The target is an HTH luxR-type domain-containing protein from Sphingomonadales.

Target sequence: MHQNALNVEPHLTFREHQILELVAVGCSAKQIAIEINIAPRTVERHIENVRLKLNARNRAHLITQAMHLGLLVIETPSPDEPTLFELK

Starting minibinder sequence: HSVEPALGIDIDDLYLLGQFVVESKRGRYVRFTIYQSSSGGFLAVVRVLRVPREMVISEREFRRRLRRVMRRMSPEQRRKLLEIVDRQLQ

All structures and binding outcomes here are computational predictions, and none has been measured.

Is binding to the target preserved in the mutant carrying p.Pro5Met and p.Arg65Leu? No, it is predicted to fall, so the starting sequence remains the working design. Neither binder Pro5, in a loop, nor Arg65, in the first helix, has a steady target contact to lose. The mutant cannot be placed reliably on the target, and the contacts do not explain why.

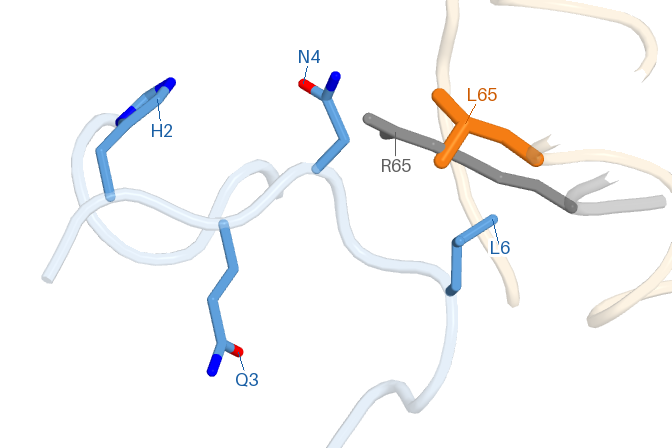
The p.Arg65Leu site, with the old side chain in gray, the new one in orange, and target His2, Gln3, Asn4 and Leu6 in blue. In every panel, a dashed line is a polar contact in that particular model; only those that persist from model to model count as bonds in the text.

Is p.Ser2Lys with p.Leu14Gln an improvement or a regression? A predicted regression, with no dependable model of the complex. Binder Leu14, in the first strand, shares a backbone hydrogen bond with target Phe14 and rests against it. Polar glutamine probably suits that aromatic neighbor less well, although the loop mutation at position 2 could also contribute.

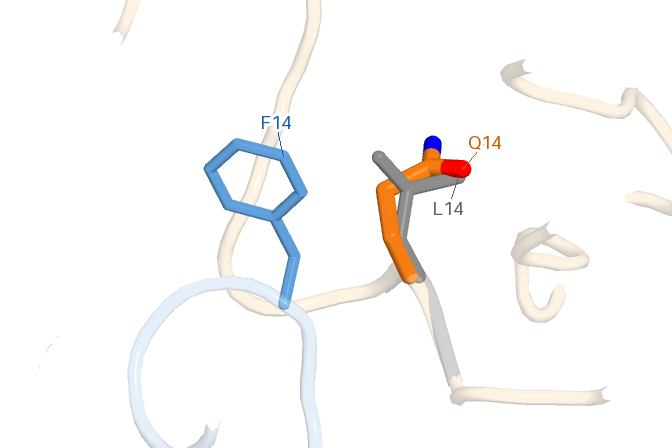
Binder p.Leu14Gln beside target Phe14.

True or false: the mutant with p.Leu14Pro and p.Tyr15Ile binds less tightly than the working design. True, by prediction, and its placement is uncertain. Proline lacks an amide hydrogen and fits strands poorly, so it may disrupt the backbone pairing with target Phe14. The neighboring mutation also removes the binder tyrosine that lies against target His11 and Thr13.

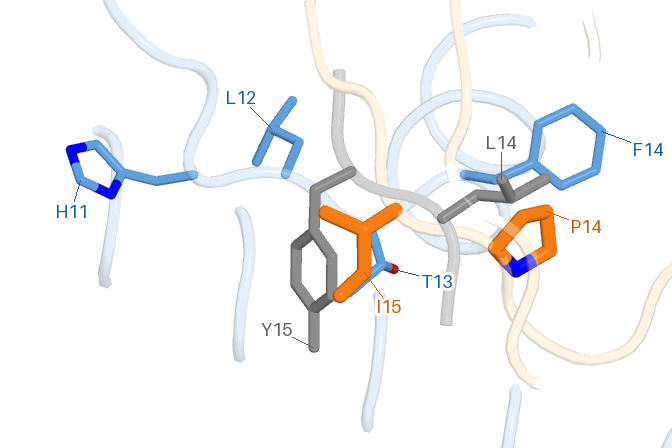
Binder p.Leu14Pro and p.Tyr15Ile with target His11, Leu12, Thr13 and Phe14.

True or false: combining p.Gly8Ser, p.Ile11Val and p.Tyr15Arg changes binding very little. False; predicted binding deteriorates, and no clear bound arrangement emerges. Binder loop residues Gly8 and Ile11 have little or no target contact beforehand. Suspicion therefore falls on position 15, where flexible, charged arginine may be a poor substitute for a ring against target His11 and Thr13.

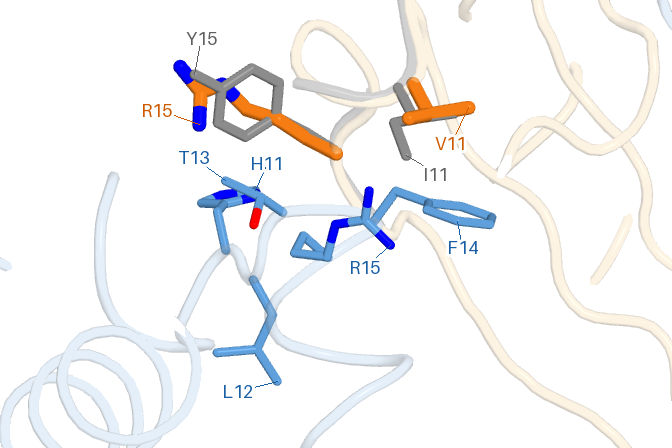
Binder p.Tyr15Arg and p.Ile11Val along target residues His11 to Arg15.

Do p.Ser2Thr, p.Ala44Ile, p.Val46Ala and p.Lys80Thr together give tighter, looser or the same binding? About the same, as computed. In the binder's third strand, Ile44 adds packing against target Phe85 and Leu87, while the smaller Ala46 no longer reaches Phe85; both keep their backbone hydrogen bonds. Binder Thr2, Thr80 and Gln88 pick up target Gln18, Leu87 and Phe85, respectively, but Leu87 loses a hydrogen bond from binder Gln77 and packing from Leu81. Gains and losses may cancel, and the mutations are not kept.

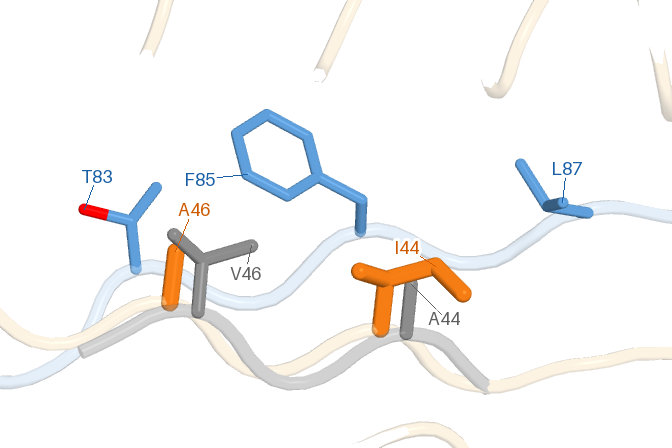
Binder p.Ala44Ile and p.Val46Ala with target Thr83, Phe85 and Leu87.

Is binding preserved with p.Arg50Val, p.Arg68Met and p.Lys80Arg? No, it is predicted to weaken, and the complex cannot be modelled with confidence. Beforehand, binder loop residue Arg50 only grazes target Thr76. In the binder's helices, Lys80 brushes target Leu87 and Lys88, and Arg68 has no lasting partner. Such faint contacts leave the result unexplained.

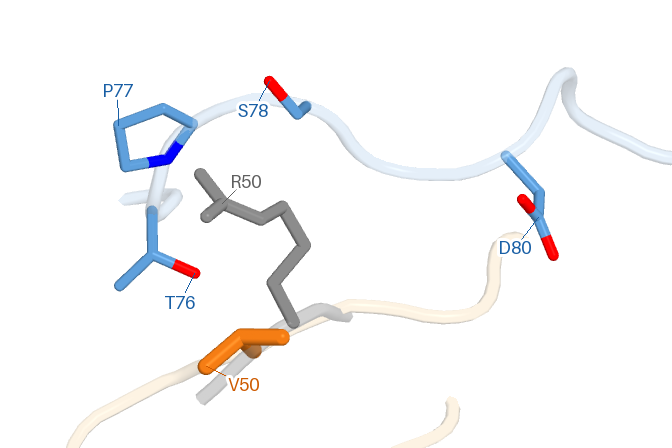
Binder p.Arg50Val near target Thr76, Pro77, Ser78 and Asp80.

Is p.Leu7Ala with p.Ile84Phe an improvement or a regression? Neither; predicted binding is on par, and the working design stands. In the binder's second helix, the larger Phe84 reaches target Thr83 as well as Phe85, while loop residue Ala7 loses touch with target Glu86. Binder Gln19 gains contacts, but Leu43 and Val46 lose packing, so the changes appear to offset each other.

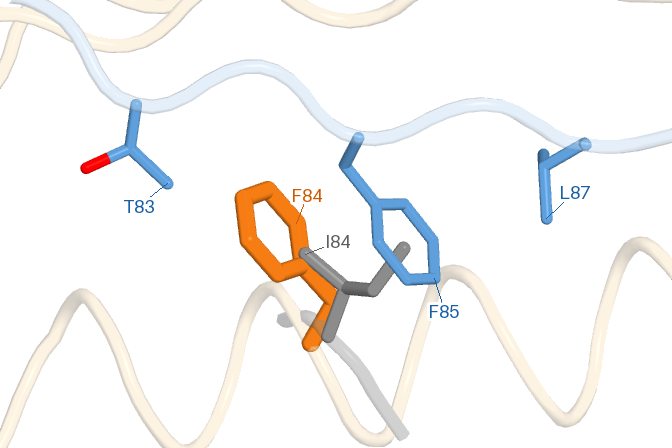
Binder p.Ile84Phe with target Thr83, Phe85 and Leu87.

True or false: the mutant with p.Leu7Lys and p.Gly41Phe binds less tightly than the working design. False; computed binding is roughly equal, and neither mutation is kept. Binder Lys7 gives up leucine's contact with target Glu86 and forms no steady salt bridge despite the opposite charges. Binder Phe41, in the third strand, now leans on target Lys88, which may compensate, along with new contacts from binder Gln19 and Val51.

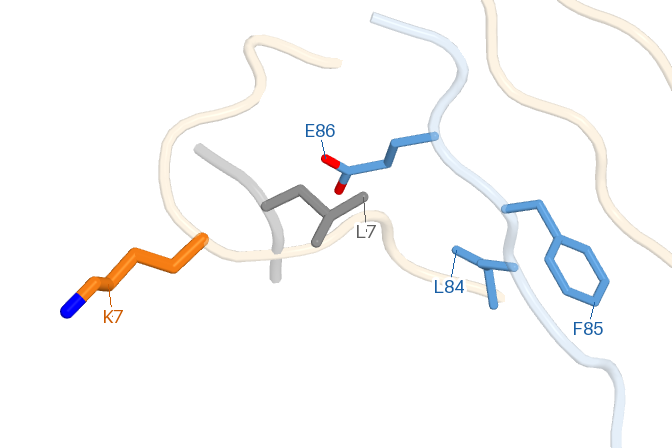
Binder p.Leu7Lys near target Leu84, Phe85 and Glu86.

True or false: p.Gly41Leu with p.Ala44Leu changes binding very little. True, according to the prediction, so the working design stays. Binder Leu41 meets target Lys88, and Leu44 adds packing against target Phe85. Elsewhere, binder Arg50 gains target Pro79, while binder Met73 loses target Leu87. The third strand seems to accept this extra hydrophobic bulk without a net benefit.

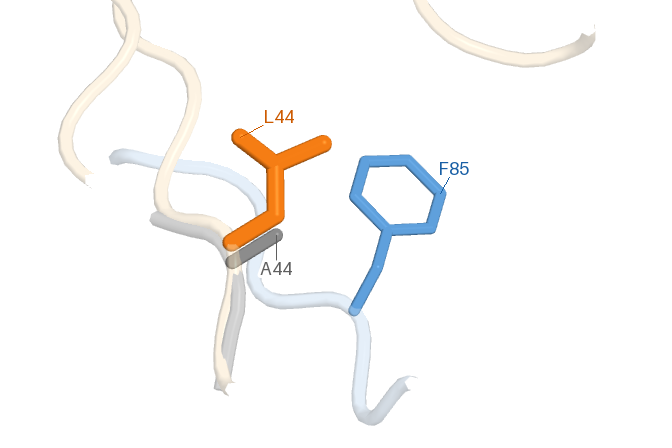
Binder p.Ala44Leu beside target Phe85.

What is the verdict on p.Phe20Tyr, p.Arg31Phe, p.Val48Ser and p.Arg50Pro: tighter, looser or the same? Looser, as predicted, with no trustworthy placement on the target. Binder Arg31, in the second strand, forms a salt bridge with target Glu21 that phenylalanine cannot make. That loss is a plausible cause, though the other three mutations, at sites with little or no target contact, could disturb the binder's shape.

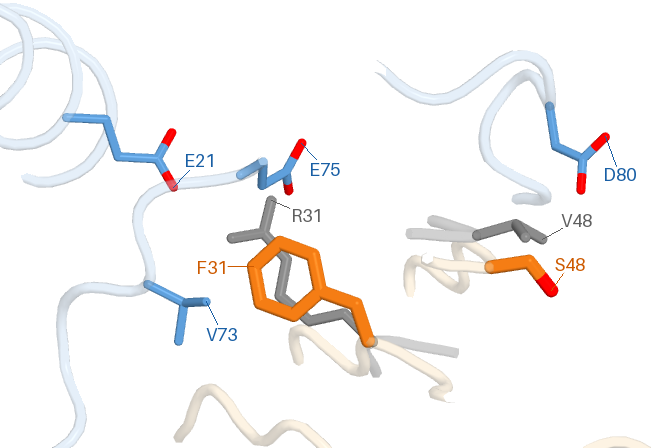
Binder p.Arg31Phe and p.Val48Ser with target Glu21, Val73, Glu75 and Asp80.

Is binding preserved with p.Leu14Asp, p.Ala44Arg and p.Gln88Tyr? No, it is expected to drop, and the bound geometry is uncertain. Binder positions 14 and 44 normally pair with the backbones of target Phe14 and Phe85, and charged side chains probably fit these hydrophobic surroundings poorly. Binder Gln88, in the second helix, only skims Phe85, and the effect of replacing it cannot be separated out.

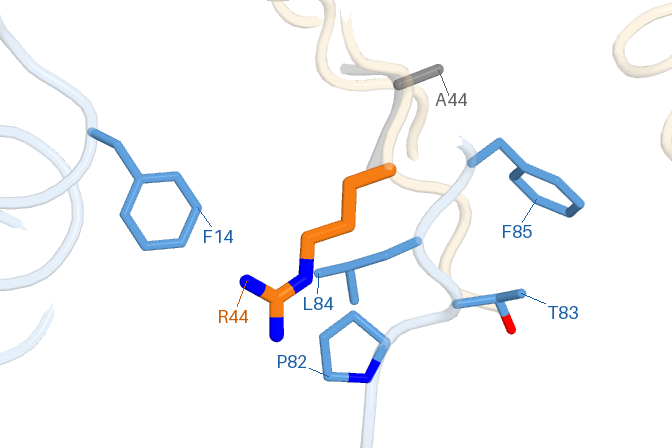
Binder p.Ala44Arg, overlaid on the working design's pose, with target Phe14 and Pro82 to Phe85.

Is the mutant with p.Val3Ile, p.Leu16Phe, p.Gln19Ile and p.Gly41Ser an improvement or a regression? A predicted improvement, and all four mutations enter the working design. In the binder's first strand, Phe16 keeps the backbone bond to target Leu12 and extends its packing from His17 to Leu12 and Leu71. Binder Ile19 trades glutamine's hydrogen bonds for nonpolar contact with target Leu71 and Val73. Binder loop residue Ile3 reaches target Phe14 as well as Leu84, while Ser41 makes only glancing contact. Better coverage of hydrophobic surface is a likely reason, though no single mutation can take the credit.

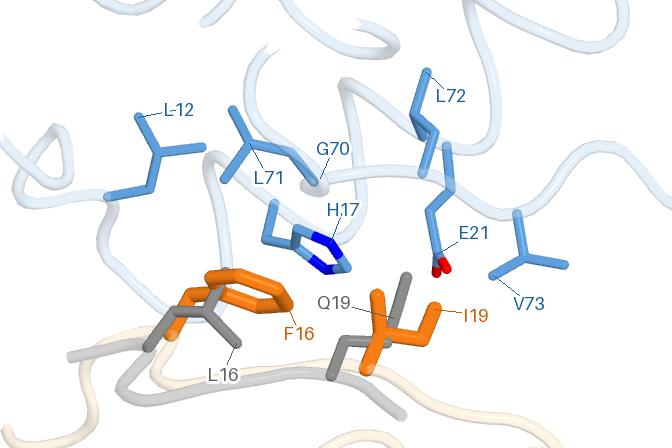
Binder p.Leu16Phe and p.Gln19Ile with target residues including Leu12, His17, Leu71 and Val73.

True or false: the mutant with p.Leu14Trp, p.Val46Tyr and p.Arg50Tyr binds less tightly than the new working design. True; it is predicted to bind far less tightly, with no convincing bound structure. Binder Leu14 and Val46 lie against target Phe14 and Phe85, in stretches where the two backbones pair. Large rings may crowd those stretches apart. The contribution of binder position 50, previously in light contact with target Glu75 and Thr76, is unclear.

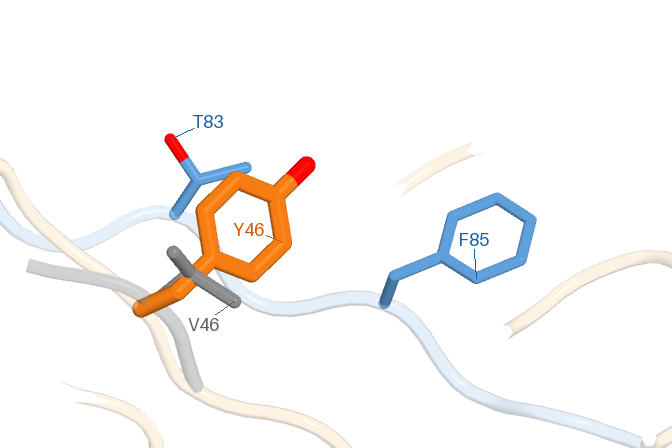
Binder p.Val46Tyr with target Thr83 and Phe85.

True or false: combining p.Ala6Arg, p.Arg31Lys and p.Met55Gln changes binding very little. False; predicted binding improves, and all three are carried forward. Binder Lys31 forms salt bridges with both target Glu21 and Glu75, where arginine engages only Glu21. Binder loop residue Gln55 stays against target Val73 and adds hydrogen bonds to the backbone of Leu72 and Ile74, which methionine's side chain cannot donate. These polar gains may underlie the result, since binder Arg6 merely grazes target Glu86.

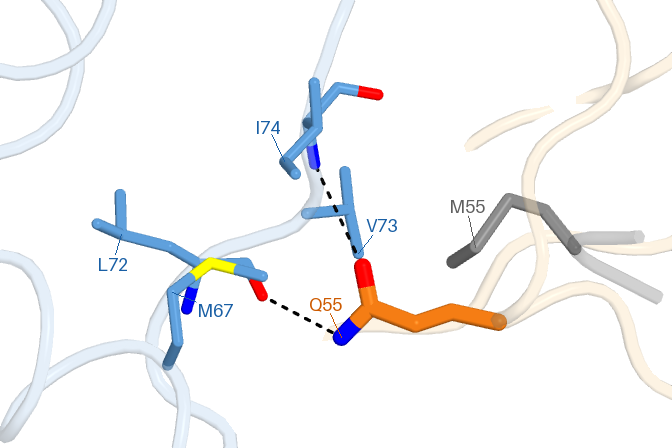
Binder p.Met55Gln, with the old binder overlaid on the new pose, beside target Met67, Leu72, Val73 and Ile74.

Do p.His1Tyr, p.Ile3Val, p.Tyr15Ile and p.Phe42Tyr give tighter, looser or the same binding? Looser, as computed, so they are dropped. Binder Ile15 still meets target His11 and Thr13, Tyr42 still pairs with target Leu87, and Val3 touches target Phe14 and Leu84. Binder Tyr1 even adds hydrogen bonds to target Gln18 and Glu21. The contacts do not account for the decline.

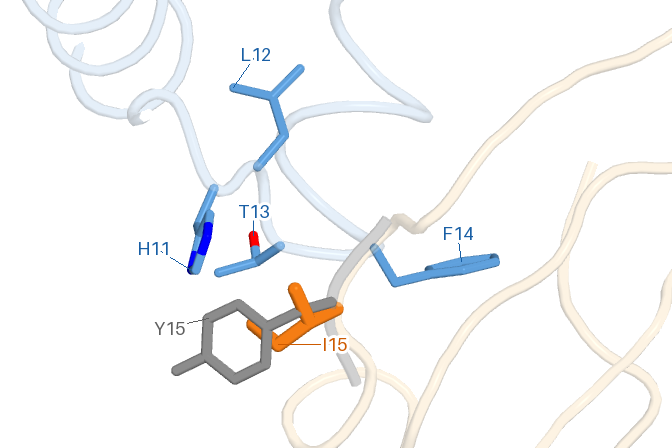
Binder p.Tyr15Ile with target His11, Leu12, Thr13 and Phe14.

Is binding preserved with p.Gly8Ser and p.Ala44Val? Preserved and improved, by prediction, and both join the working design. Binder Ser8 keeps its backbone bond to target Glu86, and its hydroxyl adds hydrogen bonds to Glu86 and Lys88. Binder Val44, a branched residue well suited to strands, stays paired with target Phe85 and gains packing against Leu87. Either may help. The earlier setback involving p.Gly8Ser may thus reflect its companion mutations or the different background.

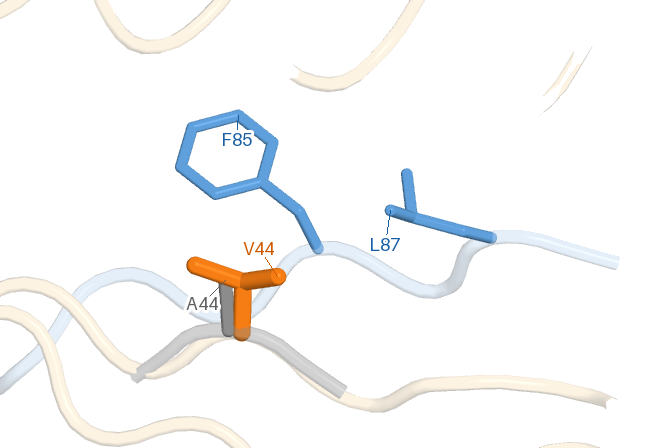
Binder p.Ala44Val with target Phe85 and Leu87.

Is p.Ile9Met with p.Leu49Val an improvement or a regression? An improvement in predicted binding, and both loop mutations are kept. Binder Met9 rests against target Glu86 as isoleucine does, and the shorter Val49 nearly loses target Glu75, so neither site shows an obvious gain. The benefit may be indirect, as binder Ile3 gains packing against target Phe14 and Leu84, and binder Glu4 against target Arg15.

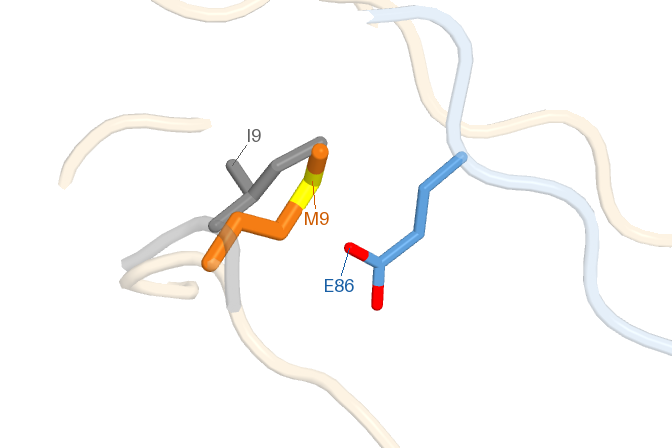
Binder p.Ile9Met beside target Glu86.

This working design is the best overall, with a confidently modelled complex and far better predicted binding than the start.

Final sequence: HSIEPRLSMDIDDLYFLGIFVVESKRGRYVKFTIYQSSSGSFLVVVRVVRVPREQVISEREFRRRLRRVMRRMSPEQRRKLLEIVDRQLQ

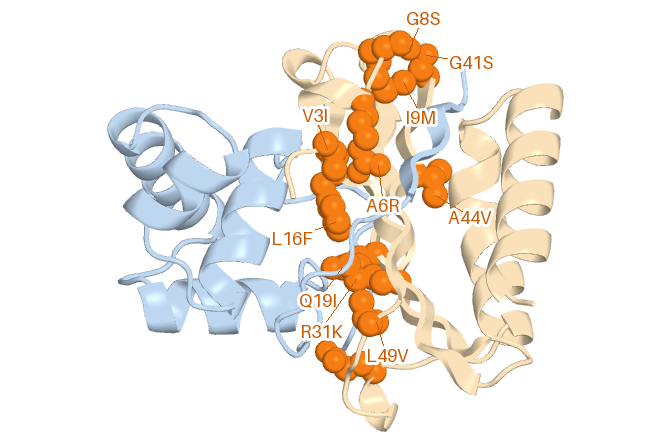
The whole final complex, with the target in pale blue, the binder in pale orange, and side chains that differ from the start as orange spheres.

The predictions favor a binder that pairs its backbone with two stretches of the target. Binder positions 14 and 16 bond to target Phe14 and Leu12, while positions 42, 44 and 46 bond to target Leu87, Phe85 and Thr83. Around these bonds, the preferred binder side chains are largely hydrophobic: moderately sized Leu14, Val44 and Val46, and aromatic Tyr15, Phe16 and Phe42. Binder Ile19 covers target Val73, and binder Ile3 spans target Phe14 and Leu84.

The favored polar contacts come from a positive residue at binder position 31 for target Glu21 and Glu75, a small hydroxyl at 8 for target Glu86 and Lys88, and an amide at 55 for the backbone of target Ile74.

The predictions argue against polar residues, proline or tryptophan at binder position 14, arginine at 44, tyrosine at 46, losing the charge at 31, and replacing Tyr15 or Arg50. Extra bulk at 41 or 84 brings no evident gain. Every mutant combines several mutations, so each of these preferences remains an inference.